# Minibinder mutations against a Streptomyces DUF2690 domain-containing protein

Target sequence: MMSNRRPGGALAAGLIAAAATSAFSHPAQAAPEAAPKAPAQAPVTCYATSCHGLDPIETHCVDDAVTIDDATLDGRIVRLRYSAECRAAWAQLWFGKPDDRAYVRTEEDGHLVAVTSVTVRPWDGNSVYTPMVNDKDLKAKACLELPPDSDTACTIFY

Starting design (69 residues): FVEGLSKFEKAFYYYVQDDAKDLKKIAKRTGSKEIKEEVKFLEKVLKDEDVFKEYYKQEMEKNKENLKI

Predicted structure:
């Protein structure tokens, strides 16, 4: 039977006067009202048309991504993901089985502009995602498609 | 209890259901005791809401970084 003993022996009584390191050796030039320390976020590396075909993780577009809508079919769920900083969209499919497909499709005035897709492979984890498409001044939707009959479910356009 | 699940929870429920069916076929074909025990656990997940909710929570925690994508 394992017991969690209190750490014994070493005393933590050595509070070091290192708190004096609060001495301000740097001028107040560092704006004390700087925005709250957010997690380290690199700037995005693409915008609109230049995002097409790129990975939302590598471009940092994922950092401000939101889910616009989702669609479900037979235990799968596809999410329409959108980055306002990149003005780009992609699809993420959860719980796919091998050969299931997800895609994101953009339209302008009802006409197809672009599609990117991904097909689930046997070694994929619980989700897959597509490359991005430009969604600046376009309408994007995410879809999932199941073999063999190509049963499809799609999100709204955004 | 399935009807009261969120969209994501329902998707996970049916994903688990399909996984259990596939593993059950594999267990019969191979005779693997380990796979048979996994099937028994998954069948419990599908029948008991409290077990399901705890399993869902654990799996979503394992996948929390992917939820950001």
């Amino acid at each position: 039977m394992m017991s969690n003993r209190r750490p014994g022996g070493a005393l933590a009584a050595g509070l070091i006067a290192a708190a004096a390191t609060s001495a301000f050796s740097h001028p107040a030039q560092a704006a004390p009202e700087a925005a709250p320390k957010a997690p380290a976020q690199a700037p995005v590396t693409c915008y609109a048309t230049s995002c097409h075909g790129l990975d939302p993780i590598e471009t940092h577009c994922v950092d401000d991504a939101v889910t616009i809508d989702d669609a479900t079919l037979d235990g799968r769920i596809v999410r329409l993901r959108y980055s306002a900083e990149c003005r780009a969209a992609w699809a993420q499919l959860w719980f796919g089985k091998p050969d299931d497909r997800a895609y994101v499709r953009t339209e302008e005035d009802g006409h197809l502009v672009a599609v990117t897709s991904v097909t689930v492979r046997p070694w994929d984890g619980n989700s897959v995602y597509t490359p991005m498409v430009n969604d600046k001044d376009l309408k994007a939707k995410a879809c999932l498609e199941l073999p063999p009959d190509s049963d499809t479910a799609c999100t709204i356009f955004y | 209890f399935v009807e009261g699940l969120s969209k994501f929870e329902k998707a996970f429920y049916y994903y688990v259901q399909d996984d259990a069916k596939d593993l059950k076929k594999i267990a019969k074909r191979t005779g693997s005791k380990e796979i048979k025990e996994e099937v028994k656990f998954l069948e419990k997940v599908l029948k008991d809401e409290d077990v399901f909710k705890e399993y869902y929570k654990q799996e979503m925690e394992k996948n929390k970084e992917n939820l950001k994508i």

The site is a set of target strands bearing I77, R79, R81, W90, Q92, W94 and Y129, with F95, G96, K97 and N126 in adjoining loops. Binder helix 1 lies on I77 and F95, flanked by salt bridges to target D70 and K97. The end of binder helix 3 runs past W94 and hydrogen-bonds through its backbone, and the terminal I69 rests on target I57 and Y129.

Structures and outcomes alike are computed predictions, not assay measurements. Mutations always refer to the binder, and each design is compared with the baseline, the best design so far.

## F8A+N63D+L67Q

Predicted affinity for F8A+N63D+L67Q goes down sharply, and no reliable pose emerges. In the baseline, all three residues touch target W94, and F8 also covers I77 and F95. Removing a ring and making the leucine polar plausibly strips this hydrophobic patch of its partners.

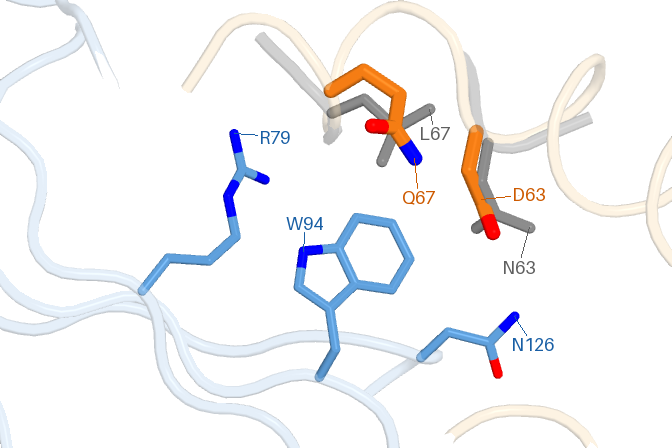
N63D and L67Q laid onto the baseline pose near target R79, W94 and N126, with old side chains gray, new ones orange and target residues blue. These views use one predicted model apiece and draw its polar contacts as dashes; some don't hold up in repeat predictions, and the text doesn't count them.

## Y15L+K68Q

Y15L+K68Q is a predicted loss for binding, with the pose left uncertain. Binder Y15 lies on target F95 and hydrogen-bonds to N126, a bond leucine's side chain cannot make. K68 holds target R81 through its backbone, which glutamine shares, so position 15 is the likelier cause.

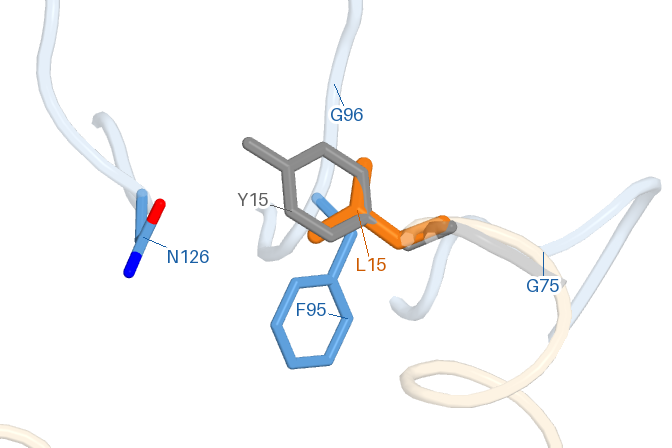
Y15L laid onto the baseline pose, with target F95, G96 and N126.

## A11G+Y15W

With A11G+Y15W, binding is expected to increase relative to the baseline. The pose shifts, and W15 spreads over target F95, G125 and N126, trading tyrosine's hydrogen bond to N126 for one to the G96 backbone. G11 only grazes the target, giving up alanine's packing on I77 and F95. The missing methyl may let the helix settle where the indole fits. Both mutations enter the baseline.

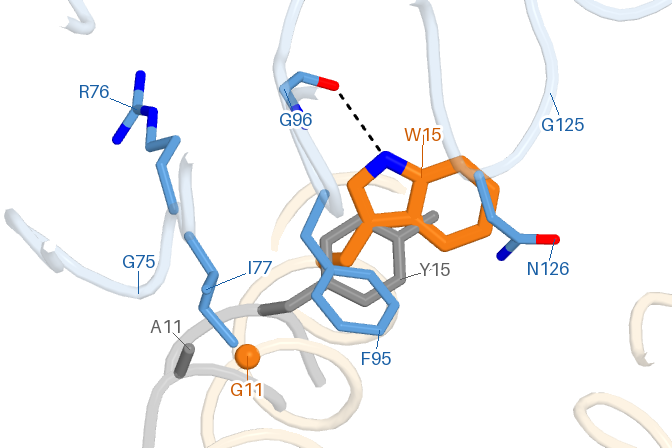
Y15W and A11G beside target I77, F95, G96, G125 and N126.

## W15T+L67E+K68I

W15T+L67E+K68I badly hurts predicted binding, and the complex cannot be modelled with confidence. Threonine is much too short to replace the indole on target F95, while glutamate puts a charge where leucine meets W94. Either could contribute.

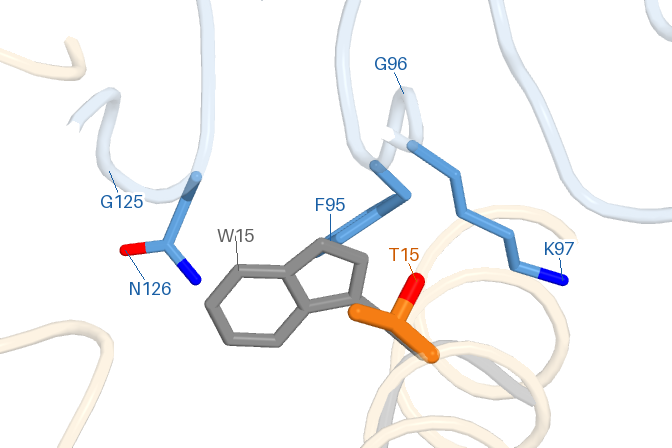
W15T laid onto the baseline pose, with target F95, G96 and N126.

## D18G+L67F

Predicted affinity for D18G+L67F stays about the same, so the baseline stands. F67 keeps leucine's contact with target W94 and its backbone bond to R79. G18 forfeits the salt bridge to target K97, suggesting that this bridge is dispensable, unless the phenylalanine compensates.

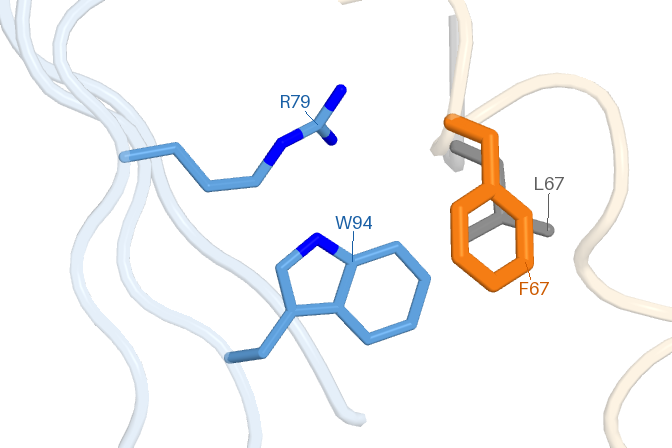
L67F next to target R79 and W94.

## F8W+D18E

F8W+D18E is a predicted gain for binding. In a shifted pose, W8 retains target I77, W94 and F95 and extends to R79. E18 still lies against target K97, but without the salt bridge. The broader ring, suited to both aromatic neighbours and arginine's flat side chain, is the more plausible source of the gain. Both mutations carry forward.

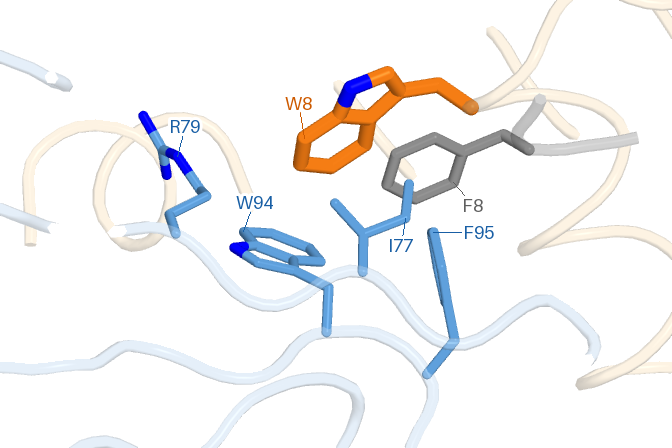
F8W among target I77, R79, W94 and F95.

## G11A+W15Y+E18D

Once G11A+W15Y+E18D restores these three starting residues, binding is expected to decrease. A11 packs on target G75, I77 and F95, Y15 hydrogen-bonds to N126, and D18 regains the K97 bridge. However, the bond to target G96 disappears, and binder K7 leaves I77 as the pose moves. Recovered contacts need not mean a better fit.

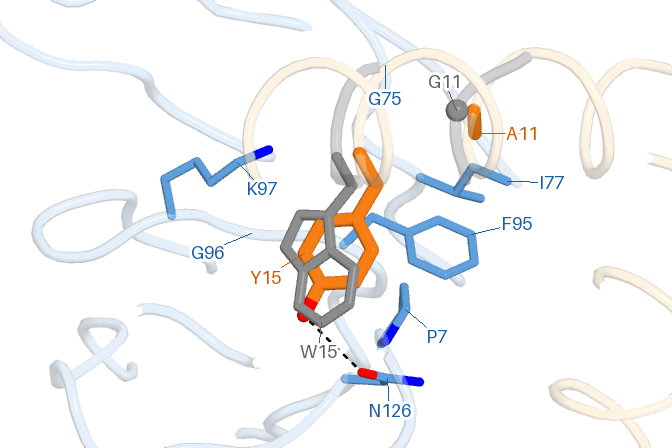
W15Y and G11A with target G75, I77, F95, G96 and N126.

## K62Y+N66Y

K62Y+N66Y hurts predicted binding. Position 62, previously without a steady partner, now touches target R6. Y66 keeps asparagine's backbone bond to target Q92 and its contact with W94, but the pose shifts and binder M60 comes off W94. The added bulk may disturb how helix 3 sits.

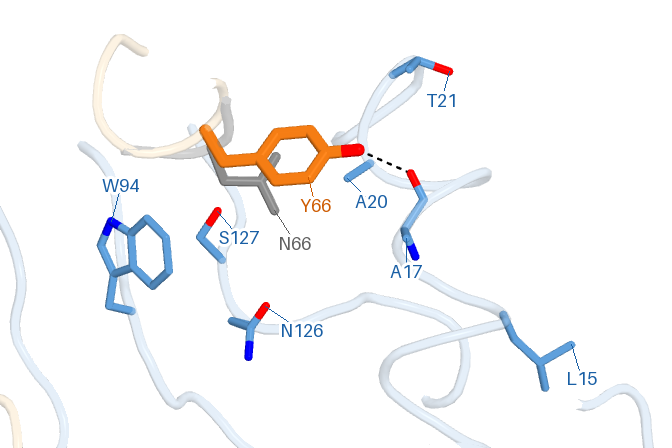
N66Y near target W94, N126 and S127.

## G11I+L23D

Predicted affinity for G11I+L23D falls steeply, with no dependable pose. G11 sits close to target G75 and F95, where a branched side chain would probably crowd the interface. L23D also replaces a hydrophobic residue touching target G9 with a charged one, so the cause is shared or unresolved.

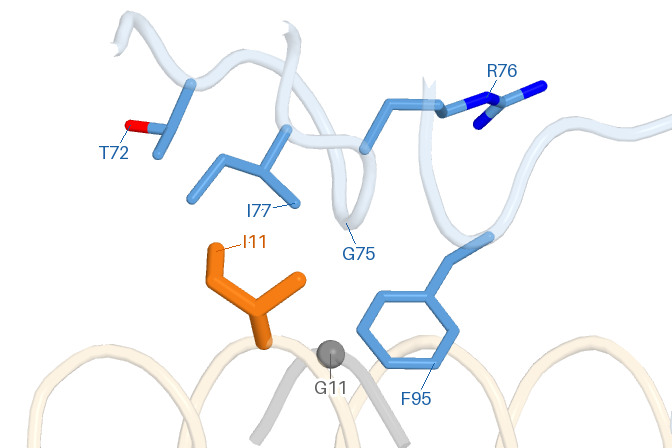
G11I facing target G75, I77 and F95.

## L23M+I69D

L23M+I69D is a large predicted loss, and the binder's placement becomes uncertain. Methionine is a mild substitute for the leucine near target G9. Aspartate is a drastic one for I69, which fills the hydrophobic spot at target I57 and Y129 while its backbone bonds to R81 and W90. That mismatch is the likelier explanation.

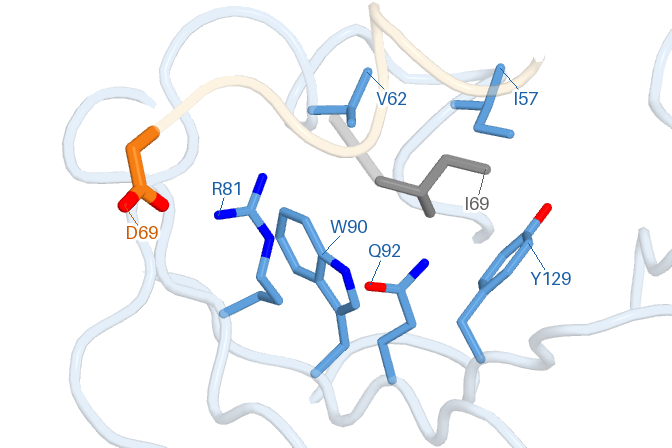
I69D laid onto the baseline pose, with target I57, R81, W90 and Y129.

## F12R+I26L+K68R

With F12R+I26L+K68R, binding is expected to stay level. R12 remains on target F95 and adds a hydrogen bond to N126, while R68 keeps its backbone bond and adds a salt bridge to target D63. Meanwhile, W15 slips off N126 and position 26 loses a marginal contact. The new polar bonds bring no net benefit, and the baseline is unchanged.

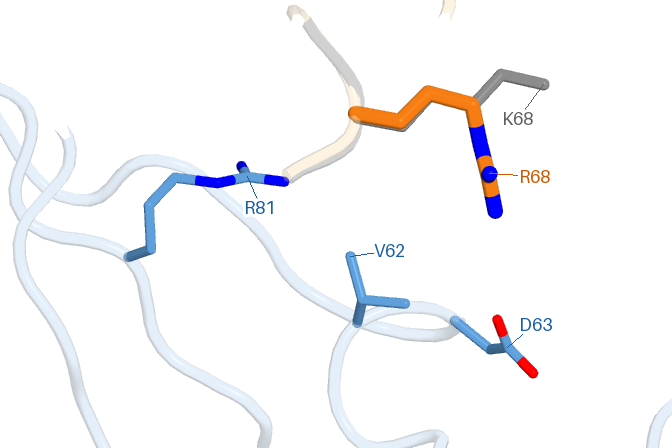
K68R with target V62, D63 and R81.

## W15E+N66Y

W15E+N66Y greatly weakens predicted binding. E15 still touches target F95 and forms a salt bridge with R6, but loses the indole's contacts with G96, G125 and N126. Y66 adds target N4, while binder E18 leaves K97 and K7 leaves I77. A charged side chain appears to be a poor substitute for the ring in this loop.

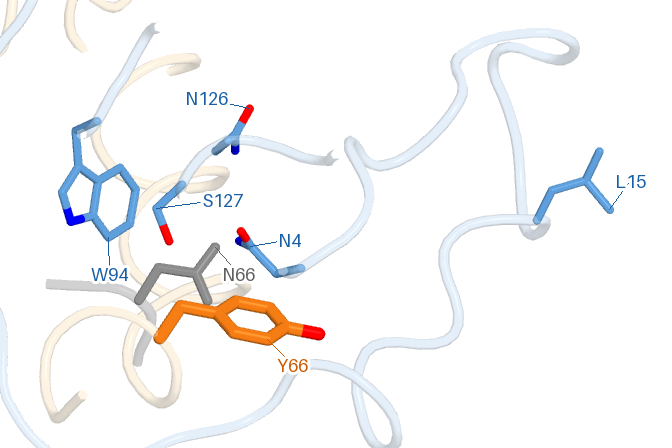
N66Y with target N4, W94, N126 and S127.

## W15T+N66M

Predicted affinity for W15T+N66M goes down. T15 hardly reaches target F95 and makes no bond to G96. M66 keeps the Q92 backbone bond and spreads from target W94 to N126 and S127, but this extra packing apparently cannot replace the tryptophan.

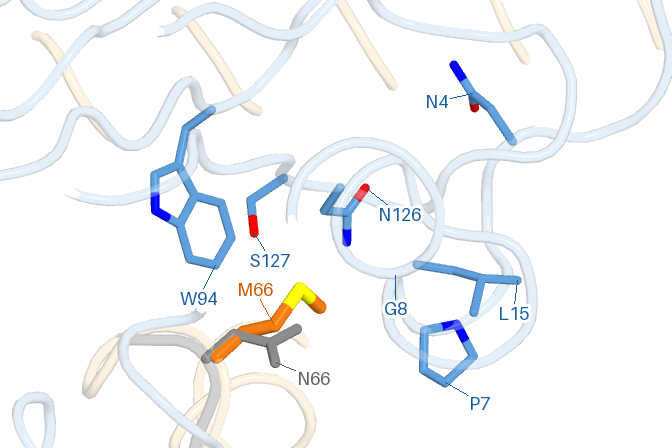
N66M against target W94, N126 and S127.

## W8M+G11A+W15Y

W8M+G11A+W15Y is a major predicted loss for binding. M8 keeps the hydrophobic patch but falls short of target R79. A11 packs on target I77 and F95, and Y15 touches F95 and K97 without a hydrogen bond. Binder K7 also loses its packing on T72 and I77, consistent with helix 1 seating less well.

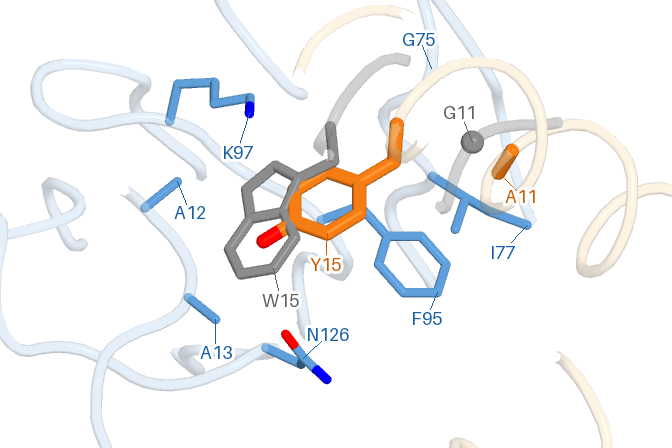
W15Y and G11A near target I77, F95, K97 and N126.

## Y14L+D19E+E38R

With Y14L+D19E+E38R, binding is expected to increase. D19 only brushes the target's N-terminal segment, whereas the longer E19 forms a salt bridge with target K97. L14 remains peripheral, near target D74 and G75, and R38 has no steady partner. As the pose shifts, W15 leaves G125 but packs on K97 and bonds to it through the backbone. The new bridge is a plausible cause, though it is not isolated. All three mutations join the baseline.

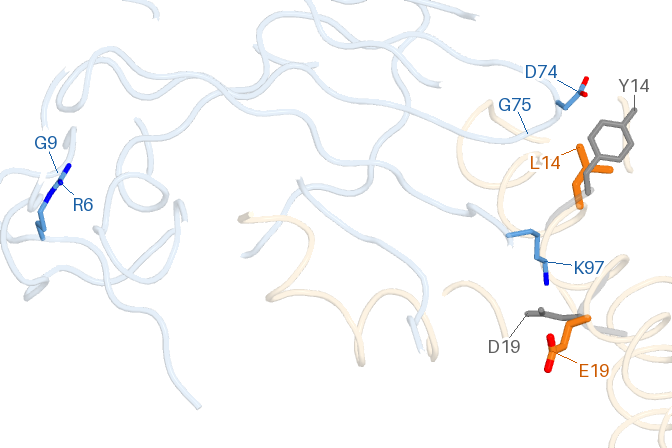
D19E and Y14L with target D74, G75 and K97.

## W8M+W15Y

W8M+W15Y hurts predicted binding. M8 keeps target W94 and F95 but loses I77 and R79. Y15 holds F95 and K97 but gives up N126 and the G96 bond. Even with G11 in place, the smaller pair covers less of the site.

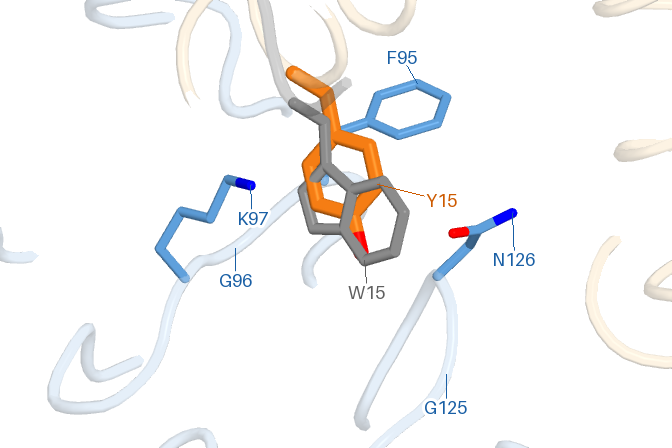
W15Y beside target F95, G96, K97 and N126.

## W15Y+I69L

Predicted affinity for W15Y+I69L drops. L69 reproduces isoleucine's packing on target I57 and Y129, along with its backbone bonds. Y15 keeps tryptophan's packing partners but hydrogen-bonds to target N126 instead of G96. That exchange is the clearer difference, although a subtler cost from leucine remains possible.

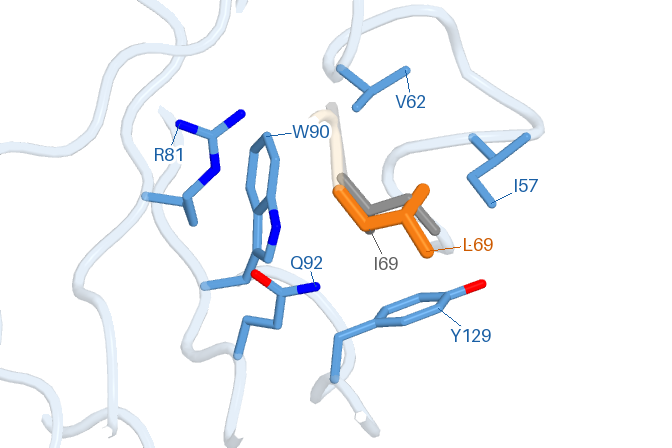
I69L with target I57, R81, W90 and Y129.

## W8I+W15Y

W8I+W15Y is a severe predicted loss, leaving no trustworthy pose. Isoleucine lacks the flat surface that spans target I77, R79, W94 and F95, and tyrosine lacks the indole that suits the G96 loop. The drop exceeds that of W8M+W15Y on the same baseline, so short, branched isoleucine seems to suit position 8 less than methionine.

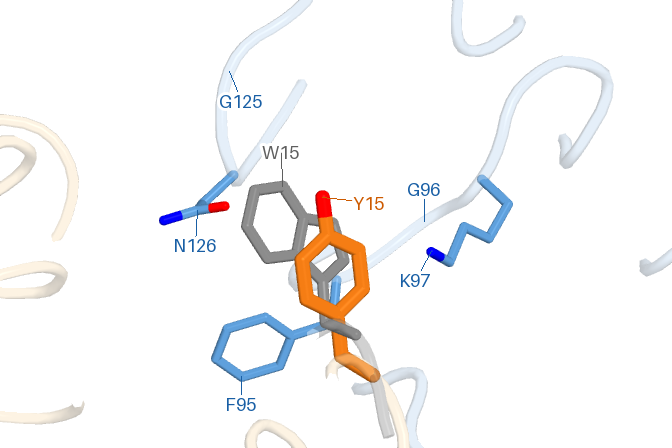
W15Y laid onto the baseline pose, with target F95, G96, K97 and N126.

## G11A+L67K

With G11A+L67K, binding is expected to decrease substantially. A11 gains packing on target G75, I77 and F95, yet W15 loses its G96 bond and E19 its K97 bridge, suggesting that a single methyl can disturb the fit further along the helix. K67 retains target W94 and the backbone bond to R79, but brings a positive charge near that arginine, which may also cost.

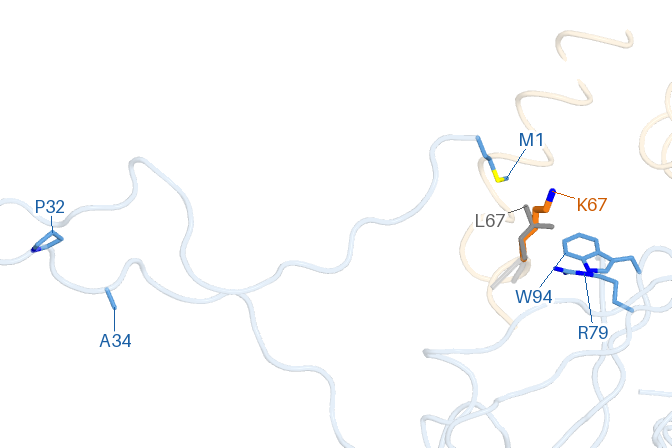
L67K with target M1, R79 and W94.

## The best design

The best design carries F8W+A11G+Y14L+Y15W+D18E+D19E+E38R. Its predicted binding is far better than the start's, and its interface is confidently modelled.

Final sequence: FVEGLSKWEKGFYLWVQEEAKDLKKIAKRTGSKEIKERVKFLEKVLKDEDVFKEYYKQEMEKNKENLKI

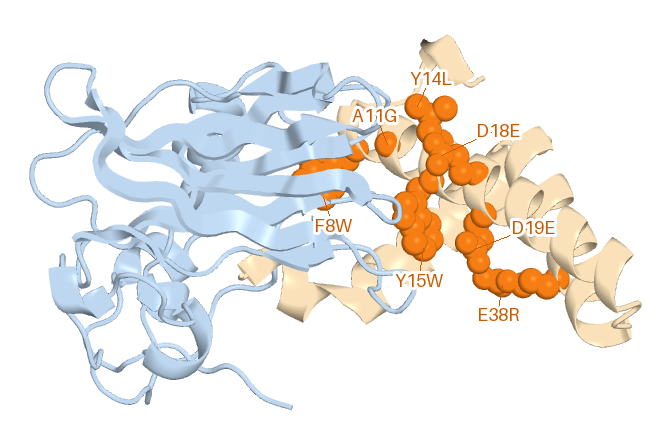
The final complex, with the target pale blue, the binder pale orange and side chains that differ from the start as orange spheres.

## What the target wants from a binder

The predictions favor tryptophan at binder positions 8 and 15. W8 spans target I77, R79, W94 and F95, while W15 lies along the F95 loop and hydrogen-bonds to G96. Every design replacing either tryptophan fares worse, as does every design enlarging G11 between them. These mutations always come with others, so the evidence lies in the repeated pattern.

Around this core, the best model pairs binder K7 with target D70, E18 with R76 and E19 with K97, and keeps F12 on F95. Positions 12, 18 and 68 appear comparatively tolerant.

At the C-terminus, the predictions favor preserving the backbone bonds from binder residues 66–69 to target Q92, R79, R81 and W90. They also favor leucine or phenylalanine at 67 against W94, and isoleucine at 69 against I57 and Y129. They argue against polar or charged residues at 67, aspartate at 69 and tyrosine at 66, and against adding contacts at the expense of the two tryptophans' fit.